# Editing a nanobody against an Acetobacter HigA-family antidote protein

An aspartate, a ready acceptor of hydrogen bonds, sat beside a hydrophobic patch at the site modelled on the HigA-family addiction module antidote protein from Acetobacter. All structures and effects on binding reported here came from computation, not experiment.

Target sequence: MARNSLIPPTSPAAILREDVIPASGRTLDDLACAIGISREQFEHILNEKKEITPEIAKTLAKVFGGGGIWLKMQKEREDWFSENSP

Starting nanobody, numbered sequentially rather than by an antibody scheme: QVQLVETGGGLVQTGGSLRLSCKASGRDFFLYSMGWFRQAPGKERDFVAKITGLARTTTYADSVKGRFTISRDNASNMVYLLMNNLKPEDTAVYYCAAGLLASSRYTRPRHFDYWGQGTQVTVSS

The predicted pose of the binder on its target:
């Protein structure tokens, strides 16, 4: 696997916004309720203003599937920024 | 890790049709956007088509729009490219690719993390 080190790994929020949520056919209110967080917290996660905690990642896996991929994507992105920050 | 294997290439006459298949291995296939690229000798890999994981939103290169159809079967981890009304200009090695960048703006090879070995398509006049 080769990844361009100049491009950060995809965020879990980007996948949610661009594919998973549109495919669900559910409102943001319904999804926030299913995840167990406020609509405002969910929007902050989707806009990358708040990190996904391990607890939220577990709930995302229950609601959307994907097992550990949610936390894995976030950790890979966090590691990339830690290694590539000015 | 995702492994991709393309099949279905071959020789076909102008105006003909082929269907390419791509078998993906690995967990969580349903979250990956899948794409097809093609490369003629001496040229760069060119975008052909892309389909998102769950919404199945499709994006096509202008040169194939209306003639090619990308589809996927998440239950079998398969991606397909149906190519109709083939032209000699479609002759290339076709590659299956996978990535997590779903937006339609991500259509360059660098936006995809995993690649197959390619399958040759030759369109004779």
């Amino acid at each position: 696997m080769a990844r361009n080190s100049l491009i950060p790994p995809t965020s879990p929020a980007a996948i949610l916004r661009e594919d998973v949520i549109p495919a669900s056919g559910r409102t943001l209110d319904d999804l926030a309720c299913a995840i167990g967080i406020s609509r405002e917290q969910f929007e902050h996660i989707l806009n990358e203003k708040k990190e996904i905690t391990p607890e939220i990642a577990k709930t995302l896996a229950k609601v959307f599937g994907g097992g550990g991929i949610w936390l894995k994507m976030q950790k890979e992105r966090e590691d990339w920024f830690s290694e590539n920050s000015p | 890790q995702v492994q991709l294997v393309e099949t279905g290439g071959g020789l076909v006459q102008t105006g003909g049709s082929l269907r390419l298949s791509c078998k993906a291995s690995g967990r969580d296939f349903f979250l990956y956007s899948m794409g097809w690229f093609r490369q003629a000798p001496g040229k760069e890999r060119d975008f052909v088509a892309k389909i998102t994981g769950l919404a199945r939103t499709t994006t096509y290169a202008d040169s194939v729009k209306g003639r090619f159809t990308i589809s996927r079967d998440n239950a079998s981890n398969m991606v397909y490219l149906l190519m109709n009304n083939l032209k000699p200009e479609d002759t290339a090695v076709y590659y299956c690719a996978a990535g997590l960048l779903a937006s339609s703006r991500y259509t360059r090879p660098r936006h995809f993390d995993y690649w197959g070995q390619g399958t040759q398509v030759t369109v004779s006049s």

In the starting model, that aspartate, target Asp19, hydrogen-bonded to CDR2 through Thr52 and the backbone of residues 53–55. CDR1 lay against target Gly65, Gly66, Ile69 and Trp70, while CDR3 contacts included target Arg3, Ile7, Thr10 and Glu18. All edits were in the nanobody, and each candidate was compared with the baseline, the best design up to that point.

## p.Gly53Asp + p.Leu54Arg + p.Ala55Tyr

This candidate was predicted to bind far more weakly, and could not be placed reliably on the target. All three original residues had made backbone hydrogen bonds to target Asp19. A new carboxylate might repel that aspartate, and arginine suits target Val20 less than leucine does, but no edit was isolated.

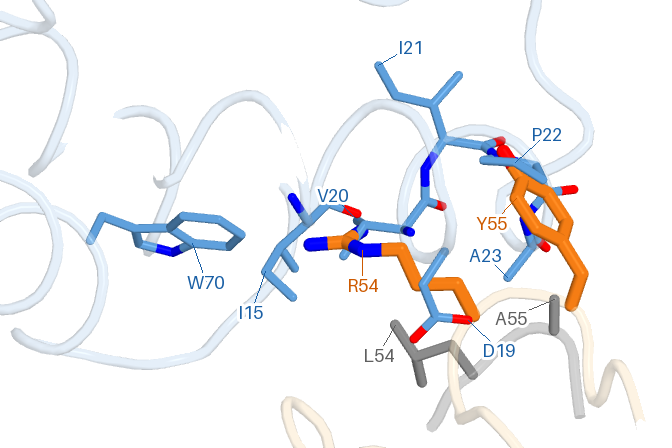
p.Leu54Arg and p.Ala55Tyr overlaid on the earlier pose near target Asp19, Val20 and Ala23, with old side chains gray, new ones orange and target residues blue. These views use one predicted model apiece and draw its polar contacts as dashes; the text counts only contacts that most of the models share.

## p.Leu54Met + p.Ala55Arg + p.Ser103His

Computed binding went up with these edits, and all three entered the baseline. Flexible Met54 kept leucine's contacts and added target Ala23. Arg55 reached target Pro22 and hydrogen-bonded to the backbone of Glu18. His103 lost serine's bond to Glu18, and binder residues 52 and 53 lost theirs to Asp19. Broader packing may have compensated, although the credit could not be divided.

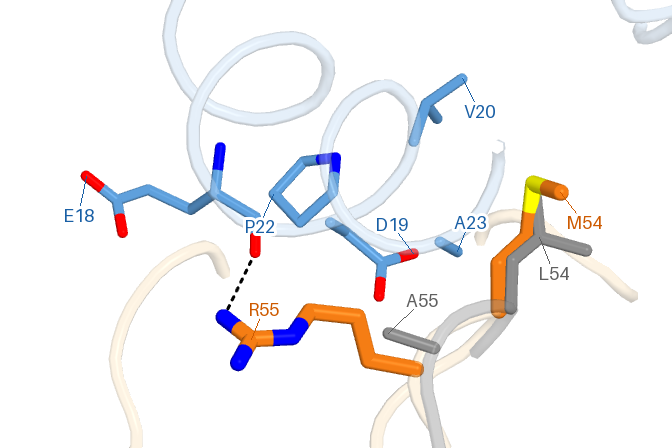
p.Leu54Met and p.Ala55Arg beside target Glu18, Asp19, Val20, Pro22 and Ala23.

## p.Phe30Ile + p.Ala102Tyr + p.Asp113Gln

The combination was computed to be highly unfavorable, leaving no dependable pose. Phe30 had covered target Phe64, Gly65 and Gly66, Ala102 had rested on target Ala14 and Glu18, and Asp113 had formed a salt bridge with target Arg3. The lost ring, added bulk or missing charge could each have contributed.

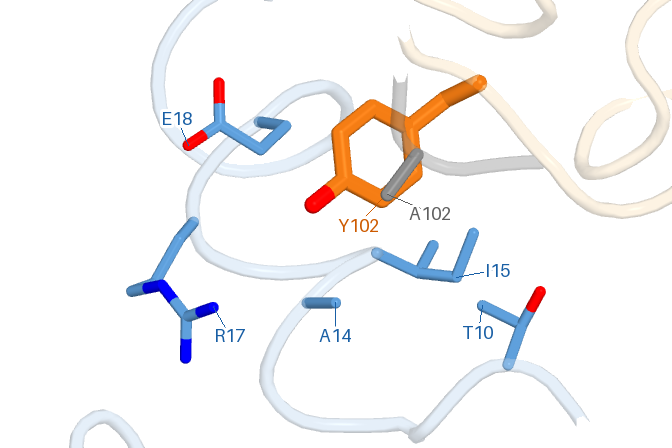
p.Ala102Tyr near target Ala14 and Glu18.

## p.Gly53Ser

Predicted binding fell sharply with serine in this CDR2 position, and the pose became uncertain. Gly53 had only grazed target Asp19, so the contacts did not explain the loss.

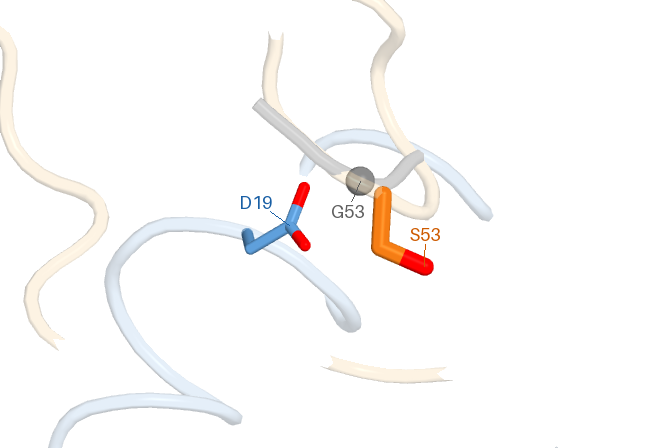
p.Gly53Ser beside target Asp19.

## p.Tyr106Phe

This CDR3 candidate was predicted to bind more weakly. Tyr106 had leaned on target Ile7, whereas phenylalanine found no stable contact, and Arg55 lost its bond to target Glu18. The hydroxyl may have helped position the loop.

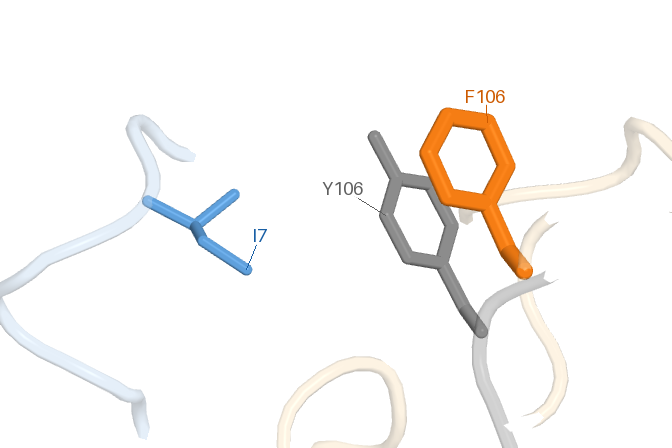
p.Tyr106Phe near target Ile7.

## p.Phe30Tyr

Adding a hydroxyl to this CDR1 ring sent computed binding far down, with no trustworthy pose. Glycines leave their backbone open to a flat ring, and phenylalanine's seat on target Phe64, Gly65 and Gly66 may have offered a polar tip neither room nor a partner.

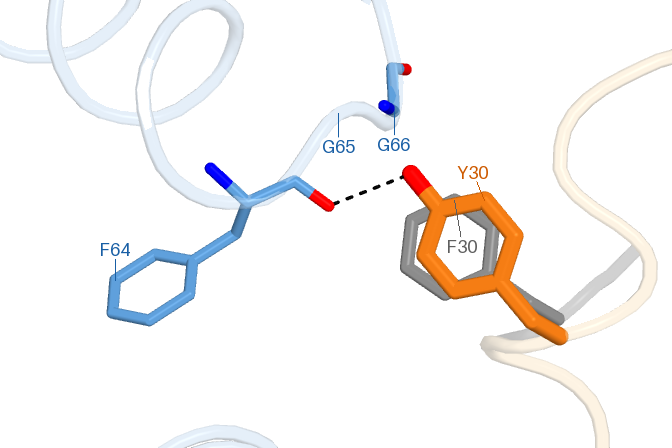
p.Phe30Tyr against target Phe64, Gly65 and Gly66.

## p.Ala102Gly

Removing this methyl group was computed to be unfavorable. Alanine's packing against target Ala14 and Glu18 disappeared, and binder Arg110 and Asp113 lost contacts with target Arg3. Glycine may also have loosened CDR3.

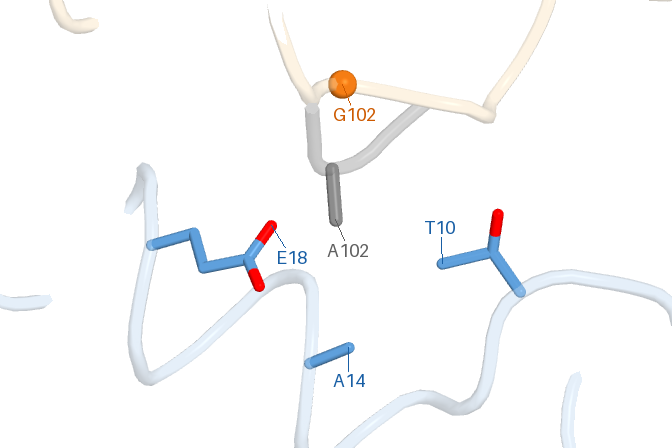
p.Ala102Gly near target Thr10, Ala14 and Glu18.

## p.Leu100Tyr

With tyrosine here, the nanobody was predicted to bind much more weakly and had no well-defined pose. Leu100 had packed against target Ile69 and Met73, its backbone bonding to Thr10. That nonpolar surface probably suited leucine better than a longer, polar-tipped ring.

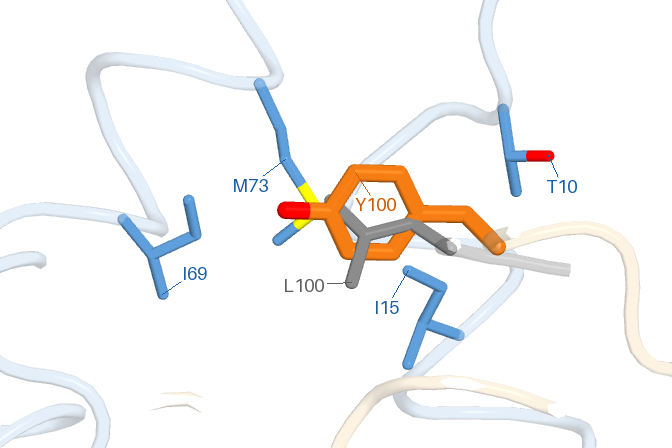
p.Leu100Tyr among target Thr10, Ile15, Ile69 and Met73.

## p.Gly53Tyr

This candidate was predicted to bind more tightly and became the baseline. Tyr53 restored the backbone hydrogen bond to target Asp19. CDR1 also resettled: Phe30 gained target Ile69, Leu31 traded Ile69 for Ile15, and Arg27 approached the like-charged target Lys72. The ring had no evident target contact and may have acted through loop shape; given the serine result, merely replacing glycine was not enough.

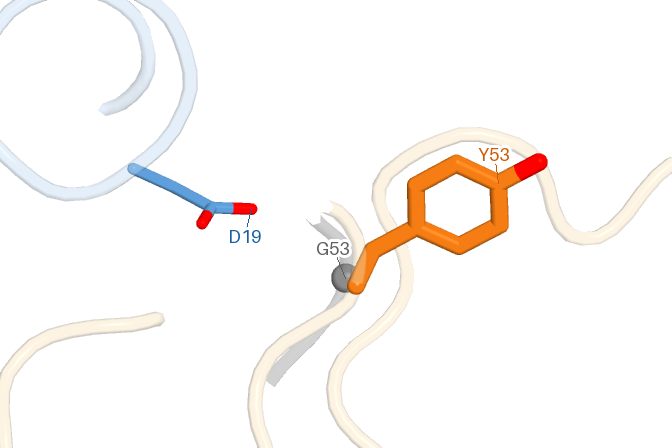
p.Gly53Tyr beside target Asp19.

## p.Phe30Asn + p.Leu31Met + p.Arg110Thr

Computed binding dropped steeply with this set. Of phenylalanine's target partners Gly65, Gly66 and Ile69, Asn30 kept only Gly66. Thr110 lost arginine's backbone bond to target Asn4 and scarcely reached Ile7. Met31 added target Val20 and Ile69 to leucine's contacts, but wider packing there did not rescue the combination.

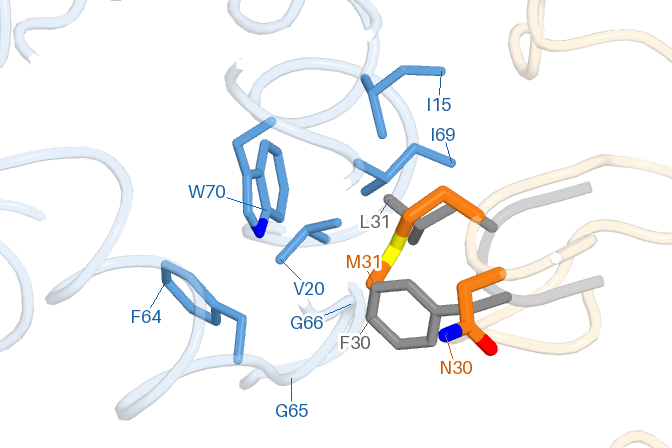
p.Phe30Asn and p.Leu31Met near target Ile15, Val20, Gly66, Ile69 and Trp70.

## p.Phe30Trp + p.Arg55Thr + p.Leu100Asp

These edits were computed to be very unfavorable, and no credible pose emerged. They enlarged the ring over the target's glycines, shortened the side chain at target Pro22 and Ala23, and put a charge where leucine had touched target Met73. Burying aspartate is usually costly, but its share was not established.

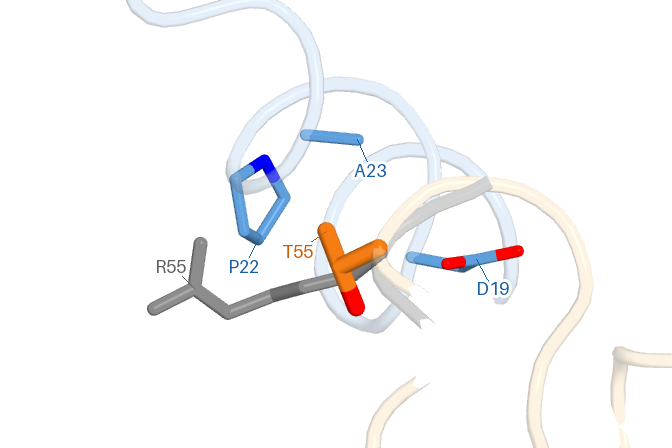
p.Arg55Thr overlaid on the earlier pose near target Asp19, Pro22 and Ala23.

## p.Met54His

A large fall in predicted binding followed this edit, with no reliable placement. Met54 had rested on target Val20 while its backbone bonded to Asp19. A rigid, polar ring probably fitted there less well than methionine or leucine.

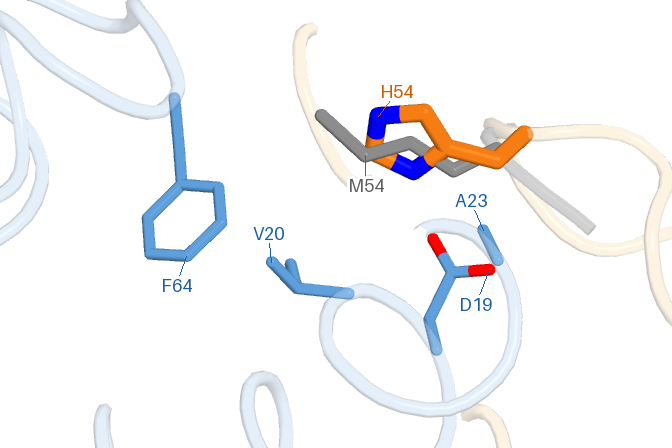
p.Met54His near target Asp19, Val20, Ala23 and Phe64.

## p.Leu31Met + p.Tyr53His + p.Arg55Gly

This candidate was predicted to bind far more weakly, and its pose was unresolved. Leu31 had packed against target Ile15 and Trp70, while residues 53 and 55 had bonded to target Asp19. Changing both CDR2 positions may have disturbed that backbone, though no single cause was identified.

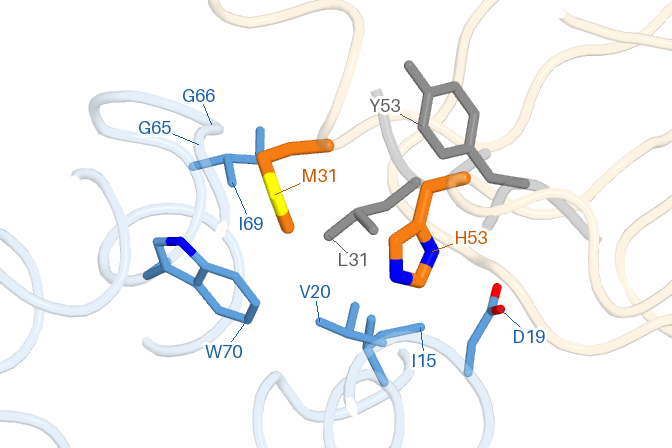
p.Leu31Met and p.Tyr53His near target Ile15, Asp19 and Trp70.

## p.Thr52Gly

Computed binding went down markedly without this threonine. Its hydrogen bond to target Asp19 vanished and the pose shifted, costing CDR3 contacts with target Ile7 and Thr10 and the salt bridge from binder Arg105 to target Glu18. Thr52 thus appeared to help orient the whole nanobody.

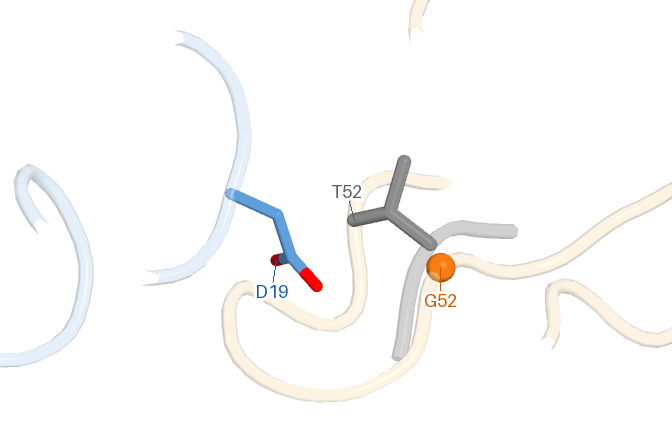
p.Thr52Gly beside target Asp19.

## p.Phe30Lys

Lysine here was computed to be strongly unfavorable and gave no convincing pose. A flexible, charged chain was presumably a poor substitute for a flat, nonpolar ring over target Gly65, Gly66 and Ile69.

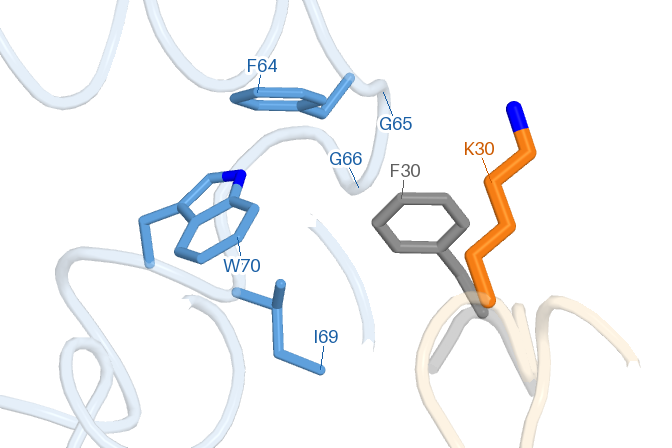
p.Phe30Lys near target Gly65, Gly66 and Ile69.

## p.Arg55Ala

Returning to the original alanine raised computed binding, and the edit was kept. Ala55 gave up arginine's packing and hydrogen bond at target Pro22 but retained Ala23 and the backbone bond to Asp19. Arginine's extra contacts may not have repaid the cost of immobilizing a long, charged chain.

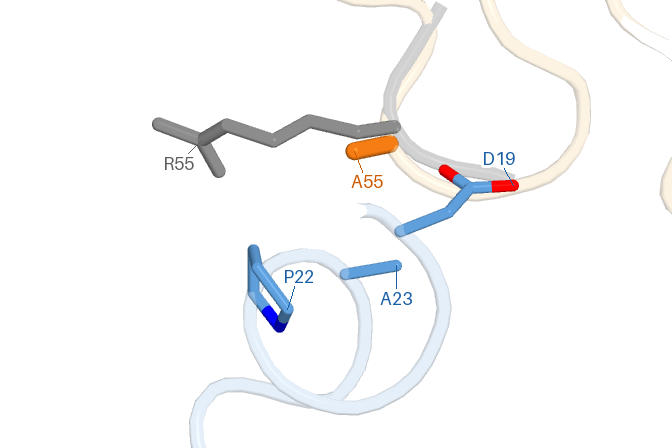
p.Arg55Ala beside target Asp19, Pro22 and Ala23.

## The resulting design and the target's preferences

The best design carried p.Gly53Tyr + p.Leu54Met + p.Ser103His. It was predicted to bind far more tightly than the starting nanobody, with a confidently modelled interface.

Final sequence: QVQLVETGGGLVQTGGSLRLSCKASGRDFFLYSMGWFRQAPGKERDFVAKITYMARTTTYADSVKGRFTISRDNASNMVYLLMNNLKPEDTAVYYCAAGLLAHSRYTRPRHFDYWGQGTQVTVSS

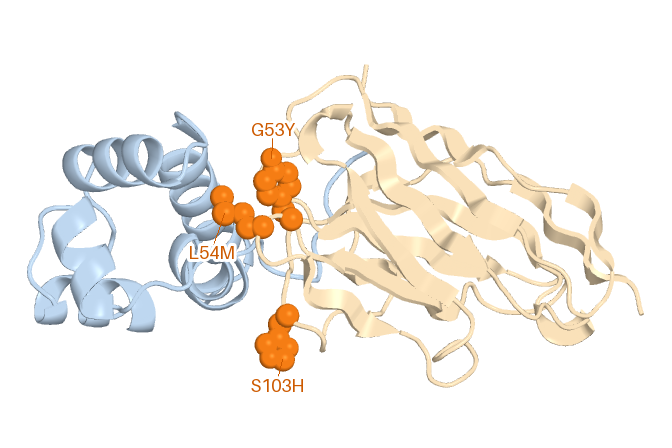
The final complex, with the target pale blue, the nanobody pale orange and side chains differing from the start as orange spheres.

The predictions favored a CDR2 that surrounded target Asp19 with hydrogen bonds from Thr52 and the backbone of residues 53–55. They preferred tyrosine at 53, a flexible nonpolar chain at 54 against target Val20, and alanine over arginine at 55 against target Ala23.

The hydrophobic surface was best served by binder Phe30 over target Gly65, Gly66 and Ile69, with Leu31 against target Ile15 and Trp70. In CDR3, the predictions favored keeping Leu100, Ala102 and Tyr106. The final model also had salt bridges from binder Arg105 and Asp113 to target Glu18 and Arg3, and packed His103 against target Glu18, though none of these residues was tested alone.

The predictions argued against polar or charged replacements at binder positions 30, 54 and 100, glycine at 52 or 102, and serine at 53. Additional contacts did not in themselves mean tighter computed binding.